# Reading an antibody interface on a KTSC domain

An arginine projected from a helical turn on the target, a KTSC domain-containing protein from Methylobacterium, and met acidic side chains from both chains of an antibody Fv. None of these binders was made or assayed, so every structure and binding effect is a prediction.

Target sequence: MPKTVTVTLSTPIEGHGAPITQLVFRPPVWRDILPVGEPFTVHRSADGVYFYADNAEAFSHYLETCLVEPAEYSLVESQVGPADTIKAKEVIRDFFIPAAPEGGGSTTSQTSSSSSAAGSPPV

Starting binder: VH: QVQLVQSGAEVKKPGASVKVSCKASGFNFKFGLIHWVRQAPGQRLEWMGWIDFFKGITIYDAKFQGRVTITRDTSASTAYMELSSLRSEDTAVYYCAREKPNLLVLDVWGQGTLVTVSS VL: DIVMTQSPDSLAVSLGERATINCKSSQSLFESQIEVDLLAWYQQKPGQPPKLLIYWASYRFSGVPDRFSGSGSGTDFTLTISSLQAEDVAVYYCKQTNHGETFGGGTKVEIK

The two are predicted to dock like this:
């Protein structure tokens, strides 16, 4: 029922009982966003290339406030390794990159974060 | 274990102010909201406002705008609610509550602080 | 401002019987980003702070007994206690958080 995105952990972490094998995130809502804004900024290099620079404090905020499963962020914060952290950050970033929800096709193209979002700044 | 412990009961005269404290313990309280909710004797729960603990952004219910001030001290893990120009109808139990950010609900409540306003 | 209306104001139910509490909002509580209704149910016993029972209209919070269930969507919501126990005597509040923050008026549940 809730709109969520799941990250399958490459390395399971300890829970209070069974191992935790996945992270589940919900999209941010207004009061998640208000204190920290977008978790990245768009920069333009001297040669005109656009790129994204992460705001680590904002990512830390969203990784905590948007985490639905496991219920306790402290389990994640203390145990999740670098590769799975990168996956989780990608999920958070994708919530802020407009989908190209071109409903033209019958198939759901990949997470519509897709082609227009990656490396392409807003005009 | 997350706990919210509030300051003790207060007796005030009309026109005075009261400041209630709400101390968090049992976790590293960095992100999230603290809400303030009051309940007059025999009456419904009444939302007053919240503060974002990280940046100190506040939102107040229109009924209390201008009389309520919510603040926090991050080094003490404590939120405060001050209500000014007290009237007898401000007699109530005042609660603080933590919003669980992922679920957007009030999962941990303080024990309540009775404020009595009498002439 | 959004109005939250609970019914009935009070309810007397025999032990082991079903209690049903209704909550209506003046506006839809559906939040489109998460695709849930931002409606919660709280239980308050005399002299105690409220305790969370149900979030997002129908999800039971951790440690809440199975006899408590929430249902409904949009503007109409229901809390059901399938088999009332003595410890369930309390006032029950719905609360919305989609358009500011608003509690319902409460429903007192008593043993008949």
């Amino acid at each position: 029922m809730p709109k969520t995105v799941t990250v399958t952990l490459s390395t399971p972490i300890e829970g209070h009982g069974a191992p935790i094998t996945q992270l589940v995130f919900r999209p941010p809502v207004w009061r998640d966003i208000l204190p920290v804004g977008e978790p990245f900024t768009v920069h333009r290099s001297a040669d005109g290339v656009y790129f994204y620079a992460d705001n680590a404090e904002a990512f830390s905020h969203y990784l905590e406030t948007c985490l639905v499963e496991p219920a306790e962020y402290s389990l994640v914060e203390s145990q999740v390794g670098p590769a799975d952290t990168i996956k989780a950050k990608e999920v958070i970033r994708d919530f802020f990159i407009p989908a190209a929800p071109e409903g033209g096709g019958s198939t759901t193209s990949q997470t519509s974060s897709s082609s227009s979002a990656a490396g392409s700044p807003p005009v | 274990q997350v706990q919210l412990v509030q300051s003790g009961a207060e007796v005030k005269k009309p026109g005075a102010s009261v400041k209630v404290s709400c101390k968090a313990s049992g976790f590293n309280f960095k992100f999230g909201l603290i809400h303030w909710v009051r309940q007059a004797p025999g009456q419904r729960l009444e939302w007053m406002g919240w503060i974002d603990f990280f940046k100190g952004i506040t939102i107040y219910d229109a009924k209390f705008q201008g009389r309520v001030t919510i603040t926090r001290d991050t080094s003490a893990s404590t939120a405060y609610m001050e209500l000014s120009s007290l009237r007898s109808e401000d007699t109530a139990v005042y609660y603080c509550a933590r919003e669980k950010p992922n679920l957007l609900v009030l999962d941990v409540w303080g024990q309540g602080t009775l404020v009595t306003v009498s002439s | 401002d959004i109005v939250m209306t609970q019914s009935p104001d009070s309810l007397a139910v025999s032990l082991g019987e079903r209690a049903t509490i209704n909550c209506k909002s003046s506006q839809s509580l559906f939040e489109s980003q998460i695709e849930v209704d931002l409606l919660a149910w709280y239980q308050q016993k005399p002299g105690q702070p409220p305790k969370l029972l149900i979030y997002w209209a129908s999800y039971r919070f951790s440690g809440v007994p199975d006899r408590f269930s929430g249902s409904g969507s949009g503007t109409d919501f229901t809390l059901t206690i399938s088999s009332l126990q003595a410890e369930d005597v309390a006032v029950y509040y719905c609360k919305q958080t989609n358009h500011g923050e608003t509690f319902g008026g409460g429903t007192k549940v008593e043993i008949k």

Binder residues carry the prefix H: (heavy) or L: (light), and unprefixed residues belong to the target. Numbering is sequential along each chain.

## The loops around Arg26 and Val29

Changing H:leucine 104 to tyrosine and L:isoleucine 34 to arginine yielded a binder predicted to grip far less firmly than the starting design, which remained the running best. H:Leu104, in CDR-H3, had rested against Val29 and Arg31. L:Ile34, in CDR-L1, had touched Arg26 and Val29 and shared a backbone hydrogen bond with Lys3. The variant could not be placed reliably, so crowding and charge repulsion were only possible explanations.

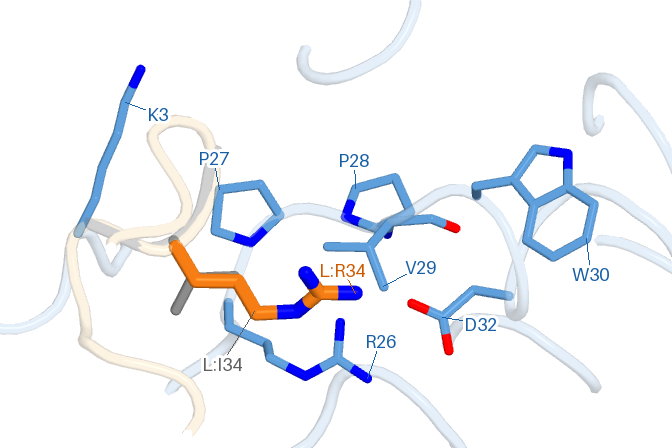
L:isoleucine 34 to arginine, overlaid on the earlier pose near Lys3, Arg26 and Val29, with the old side chain gray, the new one orange and target residues blue. Dashes in these pictures mark polar contacts in a single prediction; a bond that most other predictions lack is treated as absent in the text.

Relative to the running best, H:asparagine 102 to aspartate was predicted to bind about the same, and it was not kept. This CDR-H3 position retained its backbone hydrogen bonds with Arg26 and Thr65, while trading a hydrogen bond to the Leu67 backbone for contact with Val68. The amide seemed dispensable.

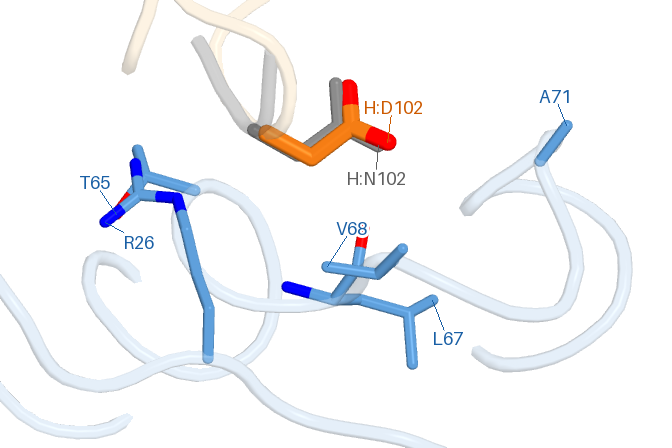
H:asparagine 102 to aspartate, with Arg26, Thr65, Leu67 and Val68.

## The helical faces and their edges

The variant combining H:phenylalanine 31 to tryptophan with H:aspartate 52 to glutamate was computed to bind more tightly and became the running best. In CDR-H1, tryptophan kept phenylalanine's contacts with Ser60, His61 and Glu64, reached Glu57, and hydrogen-bonded to Glu64, as an indole NH can. Position H:52, in CDR-H2, still touched Pro35, and H:Lys55 gained a hydrogen bond to that proline's backbone. Neither replacement could be credited alone.

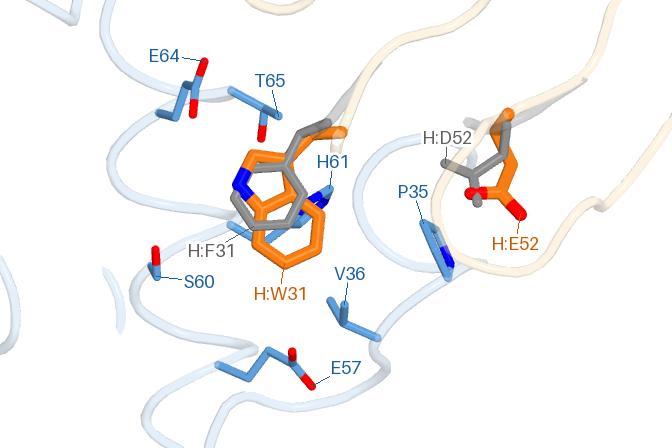
H:phenylalanine 31 to tryptophan and H:aspartate 52 to glutamate, with Pro35, Glu57, His61 and Glu64.

Changing H:tryptophan 31 to tyrosine gave a binder expected to grip just as firmly, and tryptophan stayed. Tyrosine covered Ser60, His61 and Glu64 but lost the Glu57 contact and the hydrogen bond to Glu64, which suggested that neither was essential.

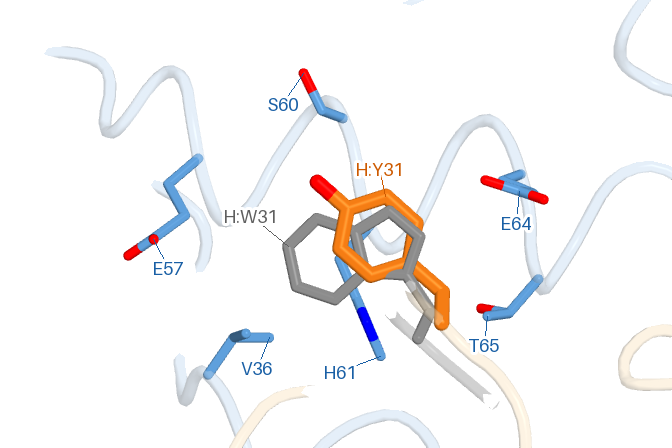
H:tryptophan 31 to tyrosine, with Glu57, Ser60, His61 and Glu64.

Against the running best, H:asparagine 28 to arginine with H:leucine 104 to aspartate was predicted to bind far worse and was dropped. Asparagine, in CDR-H1, had only grazed Glu64, and arginine found no lasting partner. Aspartate gave up leucine's contact with Val29 and merely brushed Arg26 and Arg31. Losing nonpolar packing was a plausible cause, though the pairing prevented proof.

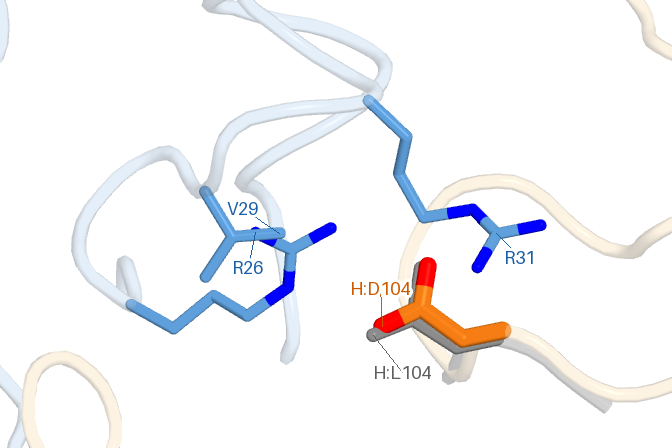
H:leucine 104 to aspartate, with Arg26, Val29 and Arg31.

The H:glutamate 99 to glutamine variant was modelled as binding about as tightly as the running best and was set aside. Its salt bridge from CDR-H3 to Arg31 became a hydrogen bond, and L:Thr97 gained a backbone hydrogen bond to the same arginine. A neutral polar partner apparently sufficed.

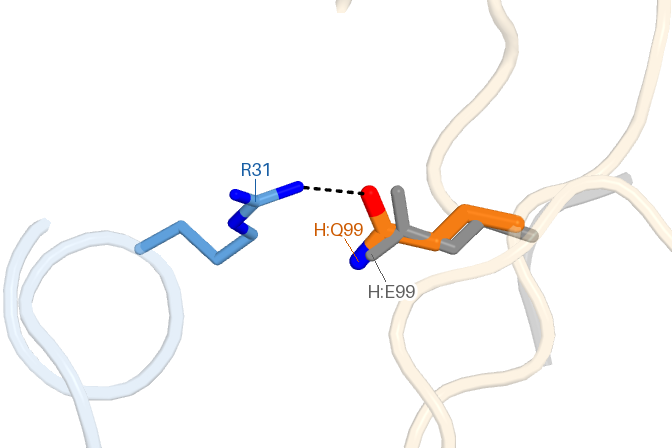
H:glutamate 99 to glutamine, with Arg31.

Changing H:tryptophan 31 to arginine yielded a similar predicted grip, so tryptophan again stayed. Arginine lay against Ser60 and His61 and formed a salt bridge with Glu64, but lost Glu57. Charge pairing may have offset the missing ring.

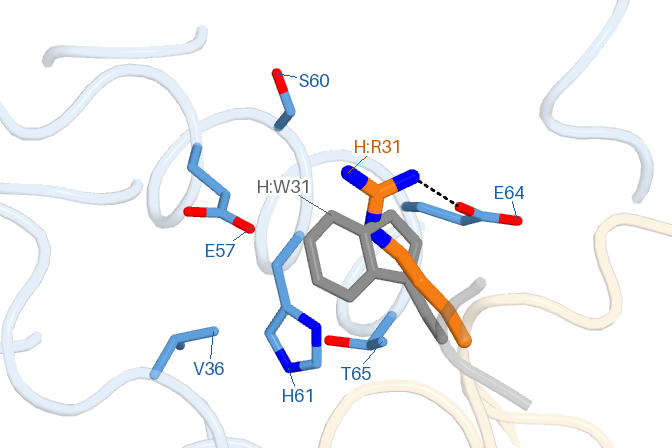
H:tryptophan 31 to arginine, with Glu57, Ser60, His61 and Glu64.

## Where CDR-H3 and the light chain met the target

Relative to the running best, H:lysine 100 to valine with L:isoleucine 34 to lysine was predicted to bind far worse, and both were discarded. No dependable bound arrangement emerged. Valine could not have supplied the hydrogen bond from H:Lys100 to the Ala71 backbone, and the new lysine would have brought positive charge near Lys3 and Arg26. Either might have mattered.

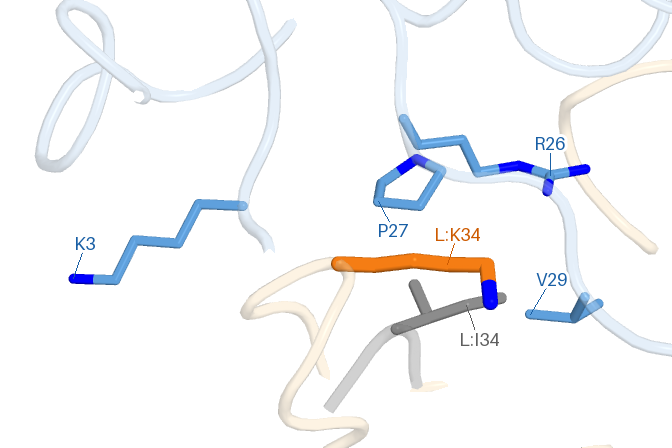
L:isoleucine 34 to lysine, with Lys3, Arg26 and Val29.

The H:proline 101 to arginine variant was computed to bind more tightly and became the running best. Arginine preserved the backbone hydrogen bond to Arg26 and the contact with Thr65, then added a salt bridge with Asp32 and a hydrogen bond to the Arg31 backbone. This replacement came alone, and its gain probably reflected a long, positive side chain reaching partners that proline could not.

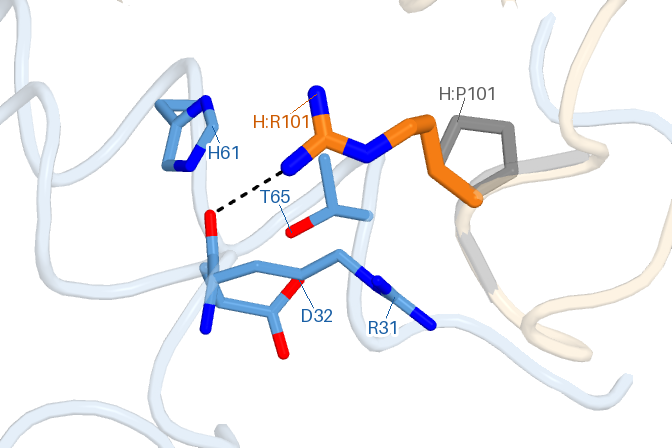
H:proline 101 to arginine, with Arg31, Asp32 and Thr65.

Changing H:phenylalanine 54 to tryptophan and L:isoleucine 34 to tryptophan produced a weaker predicted grip, and neither was kept. In CDR-H2, the larger ring held Glu57 but lost Pro35 and Val36, while H:Lys55 lost its hydrogen bond to Pro35. L:Trp34 retained isoleucine's contacts and added Pro27. The lost contacts pointed toward H:54, without isolating it.

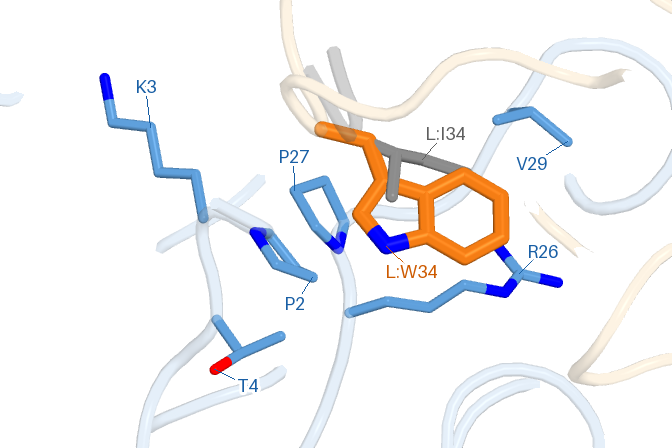
L:isoleucine 34 to tryptophan, with Lys3, Arg26, Pro27 and Val29.

Compared with the running best, H:lysine 100 to leucine with L:threonine 97 to lysine was expected to bind worse and was dropped. Leucine lost the bond to Ala71 and made no persistent contact. In CDR-L3, lysine exchanged threonine's hydrogen bond to Arg31 for a close approach of positive charges, which was probably unfavorable. The salt bridge from H:Arg101 to Asp32 also disappeared.

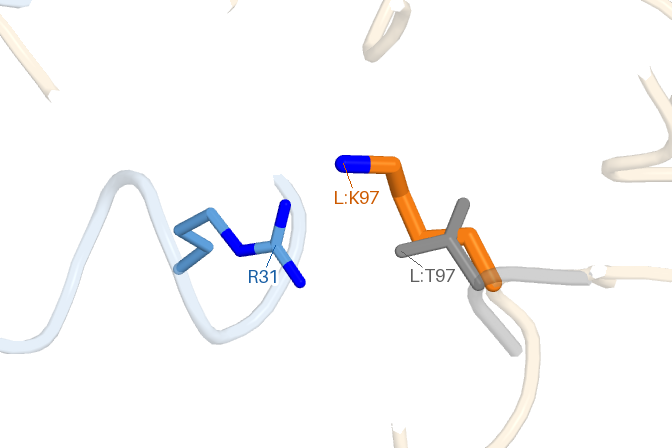
L:threonine 97 to lysine, with Arg31.

## The N-terminus and the patch around Pro35

The L:valine 36 to tryptophan variant was predicted to bind about as tightly as the running best, so valine remained in CDR-L1. Tryptophan kept Pro2 and reached Met1, but chain ends are often mobile, and covering one may have offered little.

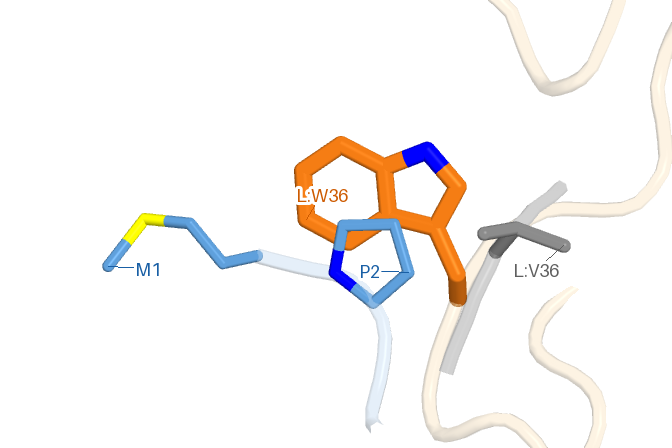
L:valine 36 to tryptophan, with Met1 and Pro2.

Changing H:glutamate 52 to isoleucine left the modelled grip about equally firm, and glutamate stayed. Both side chains touched Pro35, although H:Lys55 no longer lay against it in the variant. This position did not seem to require a charge.

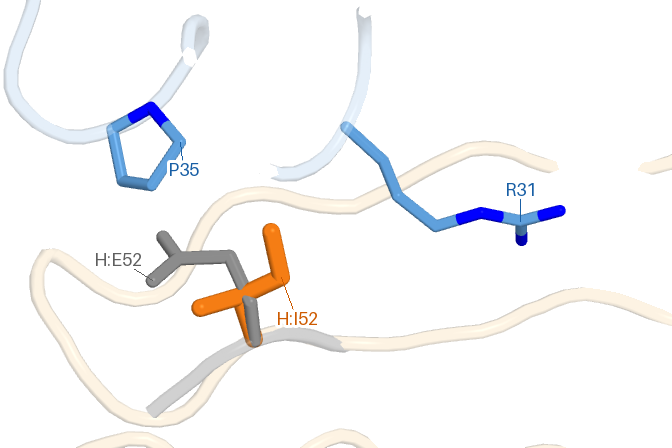
H:glutamate 52 to isoleucine, with Arg31 and Pro35.

Relative to the running best, H:phenylalanine 54 to tyrosine was predicted to bind about the same and was not adopted. The ring retained Pro35, Val36 and Glu57, and its hydroxyl allowed a hydrogen bond to Glu57. That bond may only have replaced bonds to water.

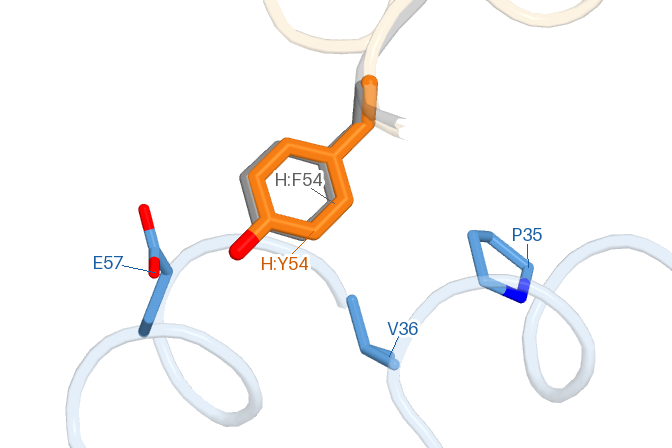
H:phenylalanine 54 to tyrosine, with Pro35, Val36 and Glu57.

## The surfaces at Val68 and Pro2

The variant pairing H:phenylalanine 53 to proline with H:asparagine 102 to proline was computed to bind more tightly and became the running best. Position H:53, in CDR-H2, had no sustained target contact before or after. H:Pro102 kept the backbone bond to Arg26, gave up the hydrogen bonds with Thr65 and Leu67, and nestled against Thr65, Leu67 and Val68. L:Trp56 also reached Val68. Nonpolar packing or stiffer loops might have helped, but neither proline was tried alone.

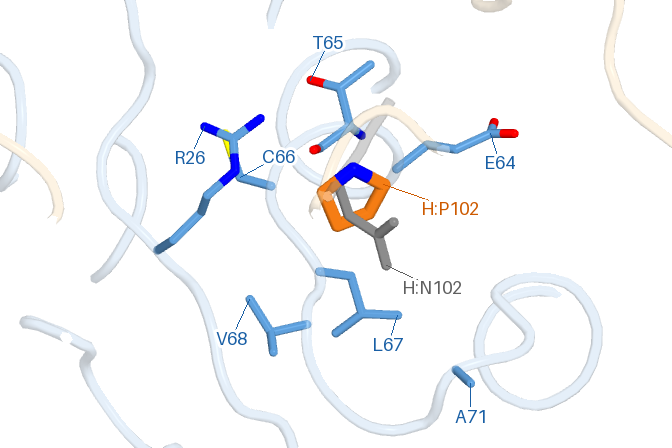
H:asparagine 102 to proline, with Arg26, Thr65, Leu67 and Val68.

Changing L:tyrosine 59 to phenylalanine gave a binder expected to grip just as firmly, and tyrosine stayed. Either ring lay against Pro2 from CDR-L2, suggesting that the hydroxyl contributed little.

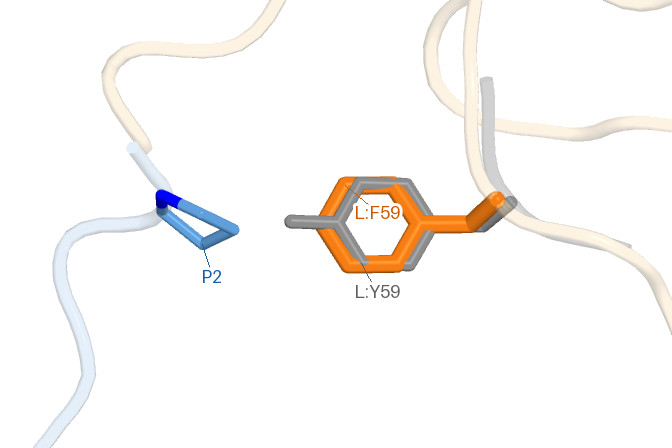
L:tyrosine 59 to phenylalanine, with Pro2.

## The interface as a whole

The best design carried H:Trp31, H:Glu52, H:Pro53, H:Arg101 and H:Pro102, with the light chain unchanged. It was predicted to bind far better than the start, and its interface was modelled with confidence.

Final binder: VH: QVQLVQSGAEVKKPGASVKVSCKASGFNFKWGLIHWVRQAPGQRLEWMGWIEPFKGITIYDAKFQGRVTITRDTSASTAYMELSSLRSEDTAVYYCAREKRPLLVLDVWGQGTLVTVSS VL: DIVMTQSPDSLAVSLGERATINCKSSQSLFESQIEVDLLAWYQQKPGQPPKLLIYWASYRFSGVPDRFSGSGSGTDFTLTISSLQAEDVAVYYCKQTNHGETFGGGTKVEIK

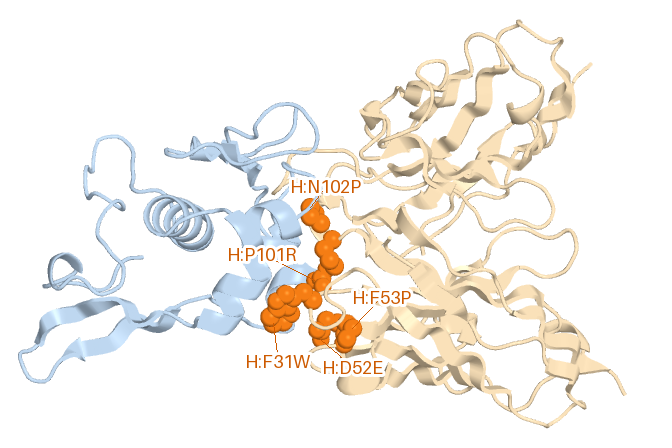
The final complex, with the target pale blue, the binder pale orange and side chains that differ from the start as orange spheres.

The predictions favored a binder that surrounded Arg31 with acidic or neutral polar partners, as at H:99, L:97 and L:101, and reached Asp32 with arginine at H:101. That arginine was the only improvement traced to a single replacement. CDR-H3 also held Arg26 through its backbone, while proline at H:102, alongside H:Pro53, suited the Leu67 and Val68 surface.

Against His61 and Glu64, H:31 accepted tryptophan, tyrosine or arginine about equally. Phenylalanine or tyrosine fitted H:54 beside Pro35 and Val36, whereas H:52, L:36 and L:59 tolerated the alternatives tried.

The predictions also favored keeping the aliphatic H:Leu104 and L:Ile34 against Val29, and H:Lys100 within reach of Ala71. Every variant that altered these fared worse, though always with another replacement present. With the same caveat, they argued against tryptophan at H:54 and against positive charge at L:34 or L:97, beside the target's own basic residues.